Biochemist: The target is the bacterial ribonuclease VapC: MAALLLDTCAVLWIANGEDVSQPCRQAVDEAAQNDEILISPITAWEIGTLVRKGRIALSMAPDAWFDAALALPGMRLAPMPPRTLIASAFLPGTPPTDPADRIIAATARAEGLVLVTRDKWLLSYGEEGHVRVLPC

The starting binder is a nanobody, numbered sequentially along its chain: EVQLVESGGGLVQAGGSLGLSCSASGLIFIFKAMGWYRQAPGKQREFVARIDPVGDTNYADTVKGRFTISRDNAKNTVYLQMNSLKPEDTAVYYCSSETISGREYWGQGTLVTVSS

Modelled complex:
Amino acid sequence: MAALLLDTCAVLWIANGEDVSQPCRQAVDEAAQNDEILISPITAWEIGTLVRKGRIALSMAPDAWFDAALALPGMRLAPMPPRTLIASAFLPGTPPTDPADRIIAATARAEGLVLVTRDKWLLSYGEEGHVRVLPC
Amino acid sequence: EVQLVESGGGLVQAGGSLGLSCSASGLIFIFKAMGWYRQAPGKQREFVARIDPVGDTNYADTVKGRFTISRDNAKNTVYLQMNSLKPEDTAVYYCSSETISGREYWGQGTLVTVSS
């Protein structure tokens, strides 16, 4: 059983009830049983930024929305120590250029997590072998 | 695709009891608030009961103390135990699923008839 890290878009899809693949549903159910679905603190910053820029609309204030997402069964906050933040600047291979994506990738690497994503750059980085990914 | 399938409806005498169940598929059940609504002929659909992902429950005033909502996450199933039934409880009962963003899915409904 693998512990999961959700990227920012994956948190939004899951919260919005969008269709996800059967393997993704199964992986999420299994990780939830062990309290091993993680969300990065950087996702809170990304959601706040997306709302401010008008890129998404939420049904409640962004902080309340994030708290509700974290309260879902099996969800917990991933660590984000300075060491991981520094590592995000020095990722091997062809990492994403976006700072939040780099931090999420570095978190998945440091914590041994499978990164749940549809982002083509993160999926490509996973194909290079630098992070384990699960497309949803 | 998301499917909610209700069962357990039927005819029951006033004062009796009936248990409804709703099986969910195609969704991540543990993340959903589940609920029951009902619609009597010629009336608007009304809220009956709700249970959130962590098990907290809410009830309409008209059913408090008589109805109990529960969930079994292992079976992807939500239940409504209806006791002390009254003719006014006669309606089609609908199972609902809701995300934290308010997106809703609905079942096709099951008829409950309470006779005098």

Where does it sit?

Structural biologist: Its CDR1 and CDR2 cover a largely nonpolar target patch around I14, V28, L72 and P73, while CDR3 reaches the target's A15, N16, S59 and W65. Every structure and binding verdict here is a prediction from a modeled interface, not a measurement.

Biochemist: What does I to M at position 28, in CDR1, do?

Structural biologist: It is predicted to be neutral. Methionine keeps isoleucine's contacts with target R25 and V28 and trades I14 for V20, so either nonpolar chain seems to serve. The starting design remains the template.

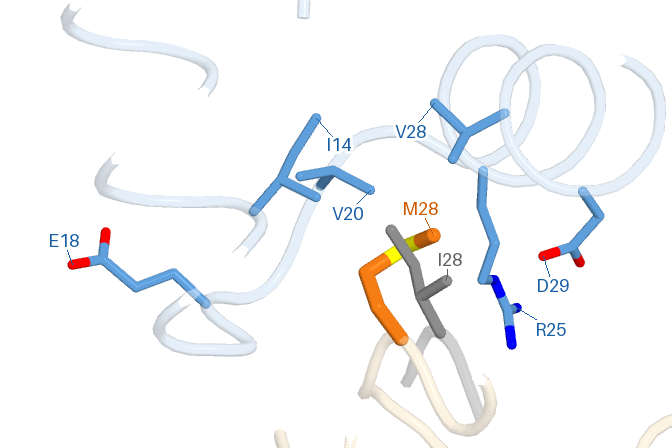
I to M at position 28 near target I14, V20, R25 and V28, with the old side chain gray, the new orange and target residues blue. The close-ups each come from a single predicted structure, whose polar contacts are dashed; the text counts only contacts that most of the models share.

Biochemist: And P to A at position 53, in CDR2?

Structural biologist: Predicted affinity decreases. Proline rests against target L72 and P73, and alanine probably offers too little surface, though the variant cannot be placed reliably.

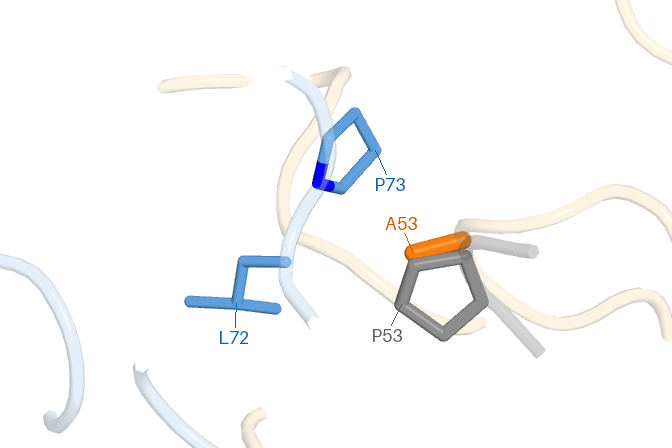
P to A at position 53, with target L72 and P73.

Biochemist: S to R at position 101, in CDR3?

Structural biologist: That scores below the template. Serine hydrogen-bonds to target N16 and W65. Arginine may be too long for that space, but its placement is uncertain.

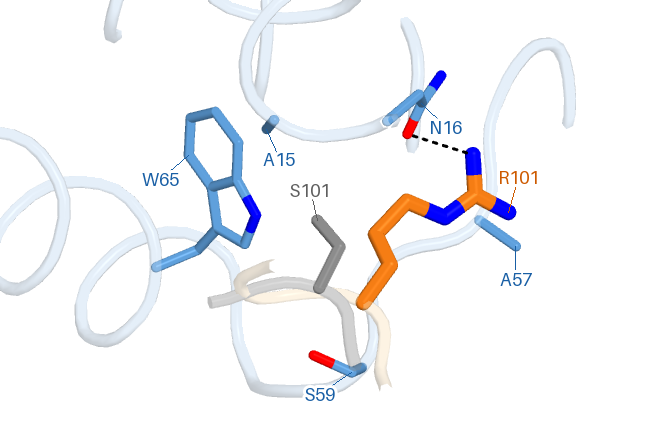
S to R at position 101, with target N16, S59 and W65.

Biochemist: What about I to E at position 28 with F to W at position 31?

Structural biologist: The pair is predicted to be deleterious, with no dependable model. Both originals touch target I14 and V28, and the binder's F31 also reaches L72, P73 and M75. Added charge or bulk could disturb this greasy patch; neither is singled out.

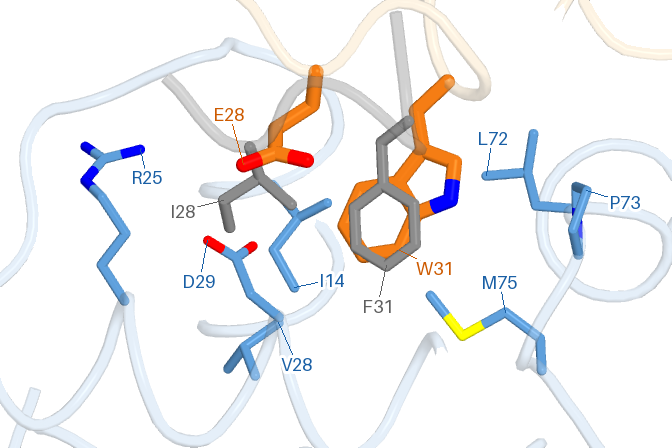
I to E at position 28 and F to W at position 31, with target I14, V28, L72 and M75.

Biochemist: T to R at position 99, in CDR3?

Structural biologist: It is inferior by the score. Threonine sits against target A15 and N16, hydrogen-bonding to the A15 backbone. A long chain presumably fits poorly there, although the geometry is unresolved.

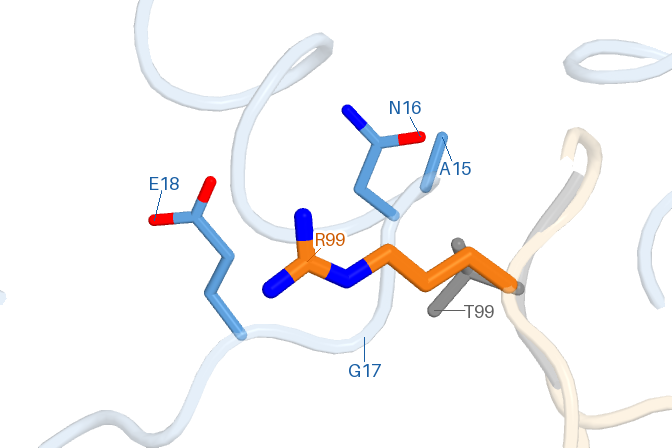
T to R at position 99, with target A15, N16 and G17.

Biochemist: Next door, I to V at position 100?

Structural biologist: Predicted affinity falls. Isoleucine nestles among target A15, W65, A68 and A69. Valine, a carbon shorter, may underfill that hollow, but there is no trustworthy model to confirm it.

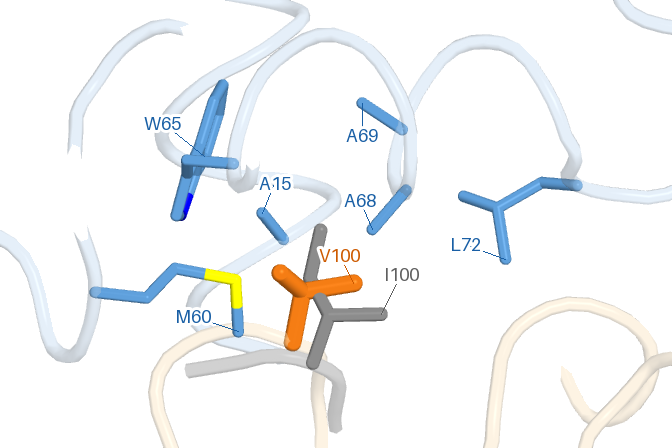
I to V at position 100, with target A15, W65, A68 and A69.

Biochemist: S to N at position 101?

Structural biologist: This substitution is predicted to be beneficial. Asparagine keeps serine's hydrogen bonds to target N16 and W65, adds bonds to the A57 and S59 backbones, and pairs its own backbone with A15. A compact amide that both donates and accepts seems to suit this polar spot. The variant becomes the template.

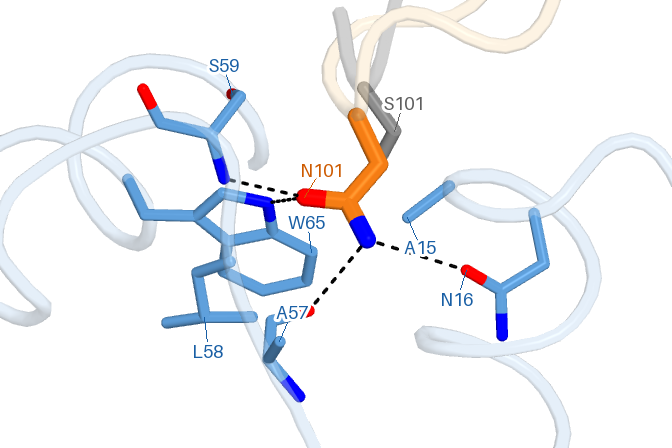
S to N at position 101, with target A15, N16, A57, S59 and W65.

Biochemist: On that template, T to F at position 99?

Structural biologist: It scores far below. The ring cannot supply a hydroxyl for the target's A15 backbone and, like arginine, is probably too large. No convincing arrangement emerges, so this is inference.

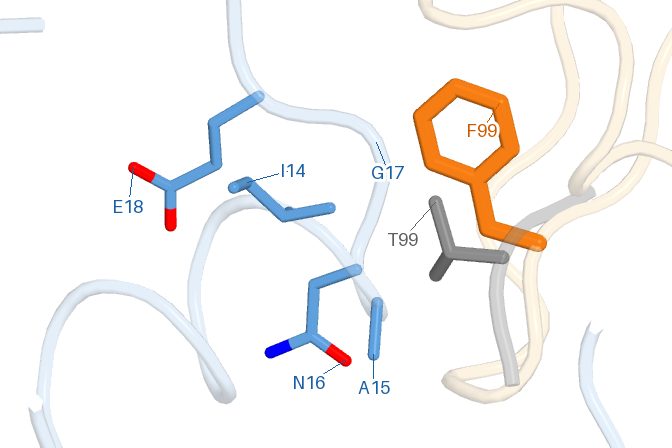
T to F at position 99, with target A15, N16 and G17.

Biochemist: I to L at position 100?

Structural biologist: Predicted affinity increases, and leucine is carried forward. Both isomers touch target A15, W65 and A69 and make a backbone hydrogen bond to S59, so those contacts don't explain the gain. Leucine may seat the loop differently, since the binder's R103 switches its hydrogen bond from the target's N16 backbone to G17.

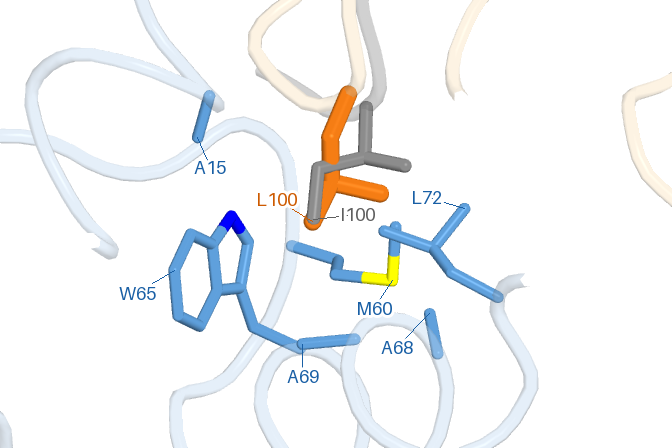
I to L at position 100, with target A15, W65 and A69.

Biochemist: In CDR1, I to R at position 30 with K to N at position 32?

Structural biologist: Together they are superior by the score, and both enter the template. Isoleucine only grazes the target, whereas arginine forms a salt bridge with its D29 and lies along A32, Q33 and P73. Binder position 32 makes no lasting contact either way. Arginine is the likelier contributor, but this step cannot separate them.

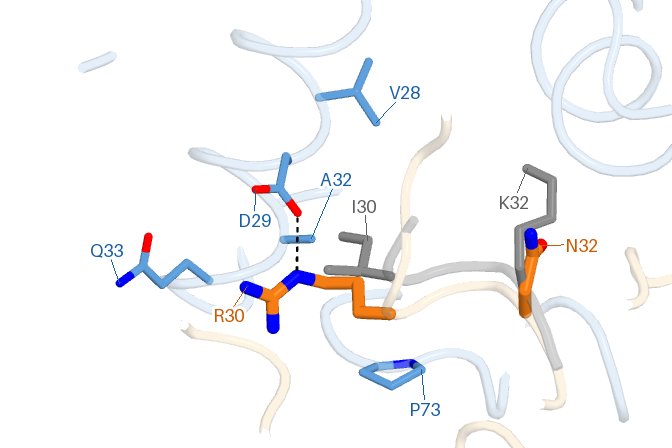
I to R at position 30 and K to N at position 32, with target D29, A32, Q33 and P73.

Biochemist: R to S at position 103, in CDR3?

Structural biologist: The prediction is neutral, so arginine stays. It leans on target N16 and hydrogen-bonds to the G17 backbone, while serine bonds to the N16 backbone instead. One polar link apparently replaces another.

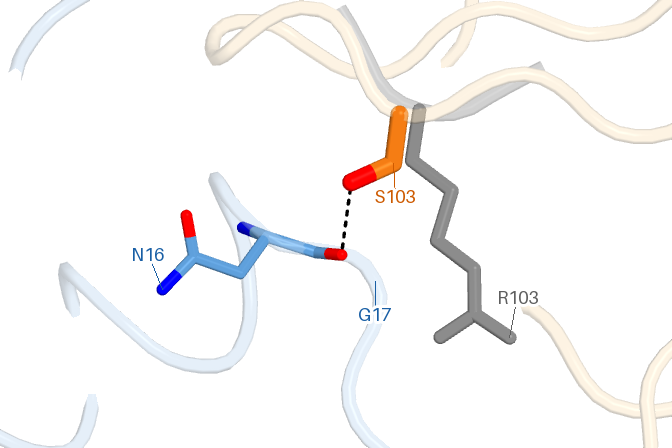
R to S at position 103, with target N16 and G17.

Biochemist: L to Q at position 100?

Structural biologist: It is predicted to be deleterious. Glutamine retains leucine's partners, also touches target A68 and hydrogen-bonds to the W65 backbone. Those extras may not repay the cost of stripping water from an amide in a nonpolar hollow.

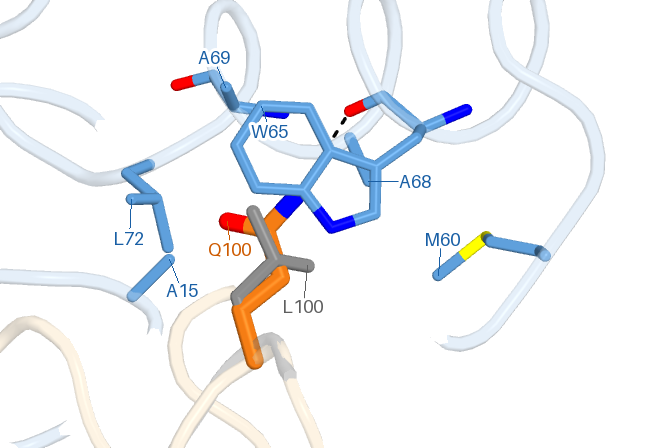
L to Q at position 100, with target A15, W65, A68 and A69.

Biochemist: F to W at position 31 with N to E at position 101?

Structural biologist: The combination scores below the template. Tryptophan keeps most of phenylalanine's contacts and hydrogen-bonds to the target's P73 backbone. Glutamate bonds to target S59 and W65 but lacks asparagine's bonds to A15 and N16, and the binder's L100 loses its bond to S59. That frayed network could be responsible, though tryptophan is not cleared.

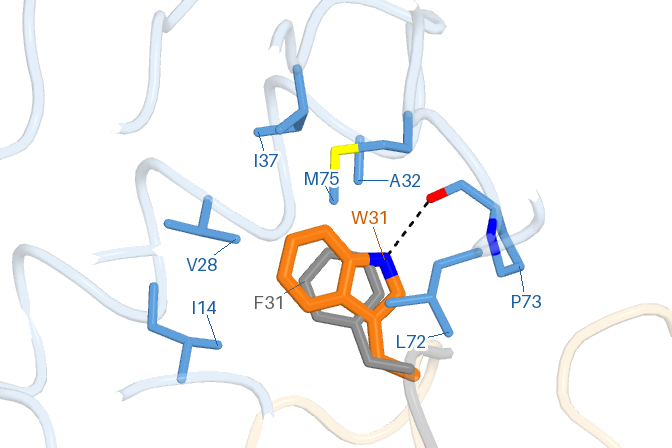
F to W at position 31, with target I14, V28, L72, P73 and M75.

Biochemist: R to S at position 30 with P to R at position 53?

Structural biologist: Predicted affinity decreases sharply. Serine gives up the salt bridge to target D29, touching only P73, and the new arginine merely brushes target L72 and P73, where proline fits closely. Binder residues 99 and 101 also lose hydrogen bonds to target A15. Either substitution, or both, could be the cause.

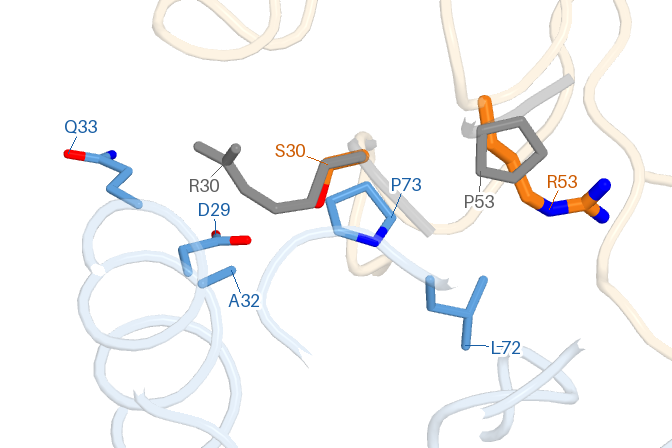
R to S at position 30 and P to R at position 53, with target D29, L72 and P73.

Biochemist: L back to I at position 100?

Structural biologist: It is inferior by the score, matching the earlier comparison. Isoleucine keeps leucine's contacts and even adds target L72, so contacts again fail to explain the difference. Branching next to the backbone may suit this loop less well.

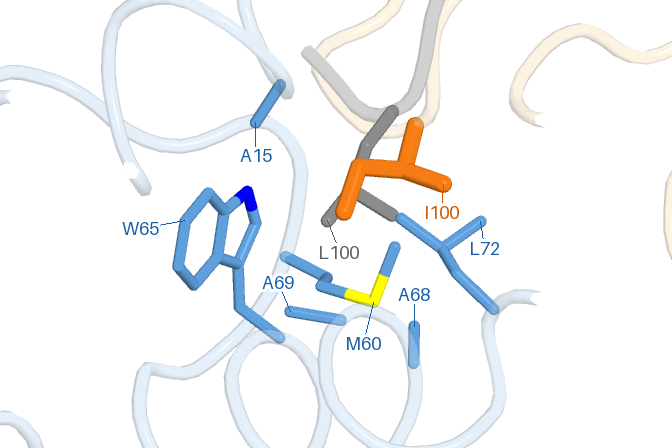
L to I at position 100, with target A15, W65, A69 and L72.

Biochemist: R to N at position 30?

Structural biologist: That is predicted to be deleterious. Shorter and uncharged, asparagine loses the salt bridge to target D29 and only skims A32, Q33 and P73. As a lone substitution, it supports a contribution from arginine itself.

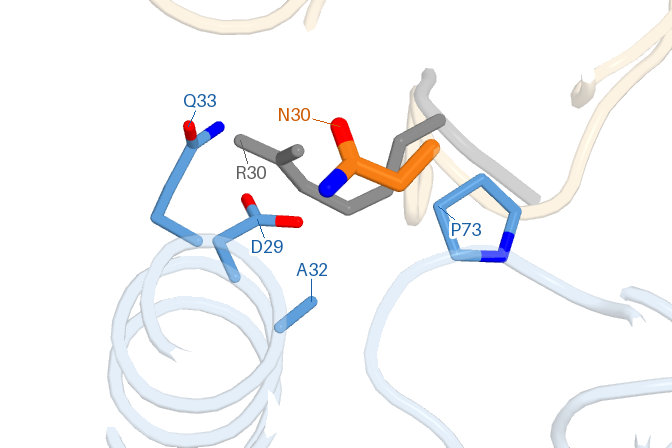
R to N at position 30, with target D29, A32, Q33 and P73.

Biochemist: Which design comes out on top?

Structural biologist: The template with I to R at position 30, K to N at position 32, I to L at position 100 and S to N at position 101. It scores far above the start, with a confidently predicted interface: EVQLVESGGGLVQAGGSLGLSCSASGLIFRFNAMGWYRQAPGKQREFVARIDPVGDTNYADTVKGRFTISRDNAKNTVYLQMNSLKPEDTAVYYCSSETLNGREYWGQGTLVTVSS

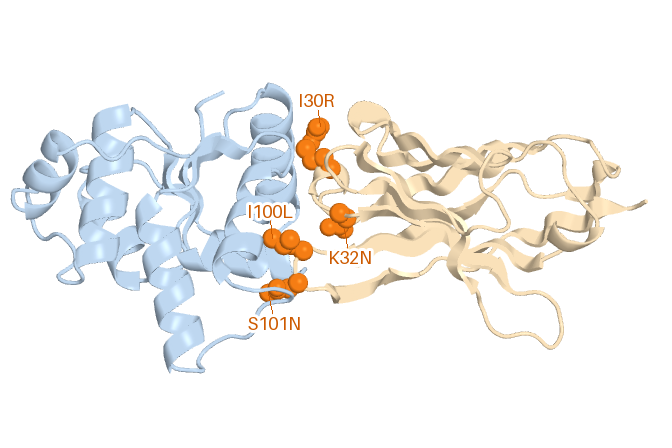
The final complex, with the target pale blue, the binder pale orange and side chains that differ from the start as orange spheres.

Biochemist: So what does this target want from a binder?

Structural biologist: The predictions favor nonpolar cover for the target's I14, V28, L72 and P73, supplied by binder F31, P53 and isoleucine or methionine at 28. Beside them, they favor a long, positive side chain at binder position 30 to reach target D29.

In CDR3, they favor a small, polar threonine at 99 against the target's A15 backbone, leucine at 100 among target A15, W65 and A69, and asparagine at 101 to bond with target N16, S59 and W65. Binder position 103 accepts arginine or serine.

They disfavor bulk at binder position 99, valine or glutamine at 100, arginine at 101, alanine at 53 and asparagine at 30. Extra contacts alone are no guarantee: the side chain's shape and polarity appear to matter more.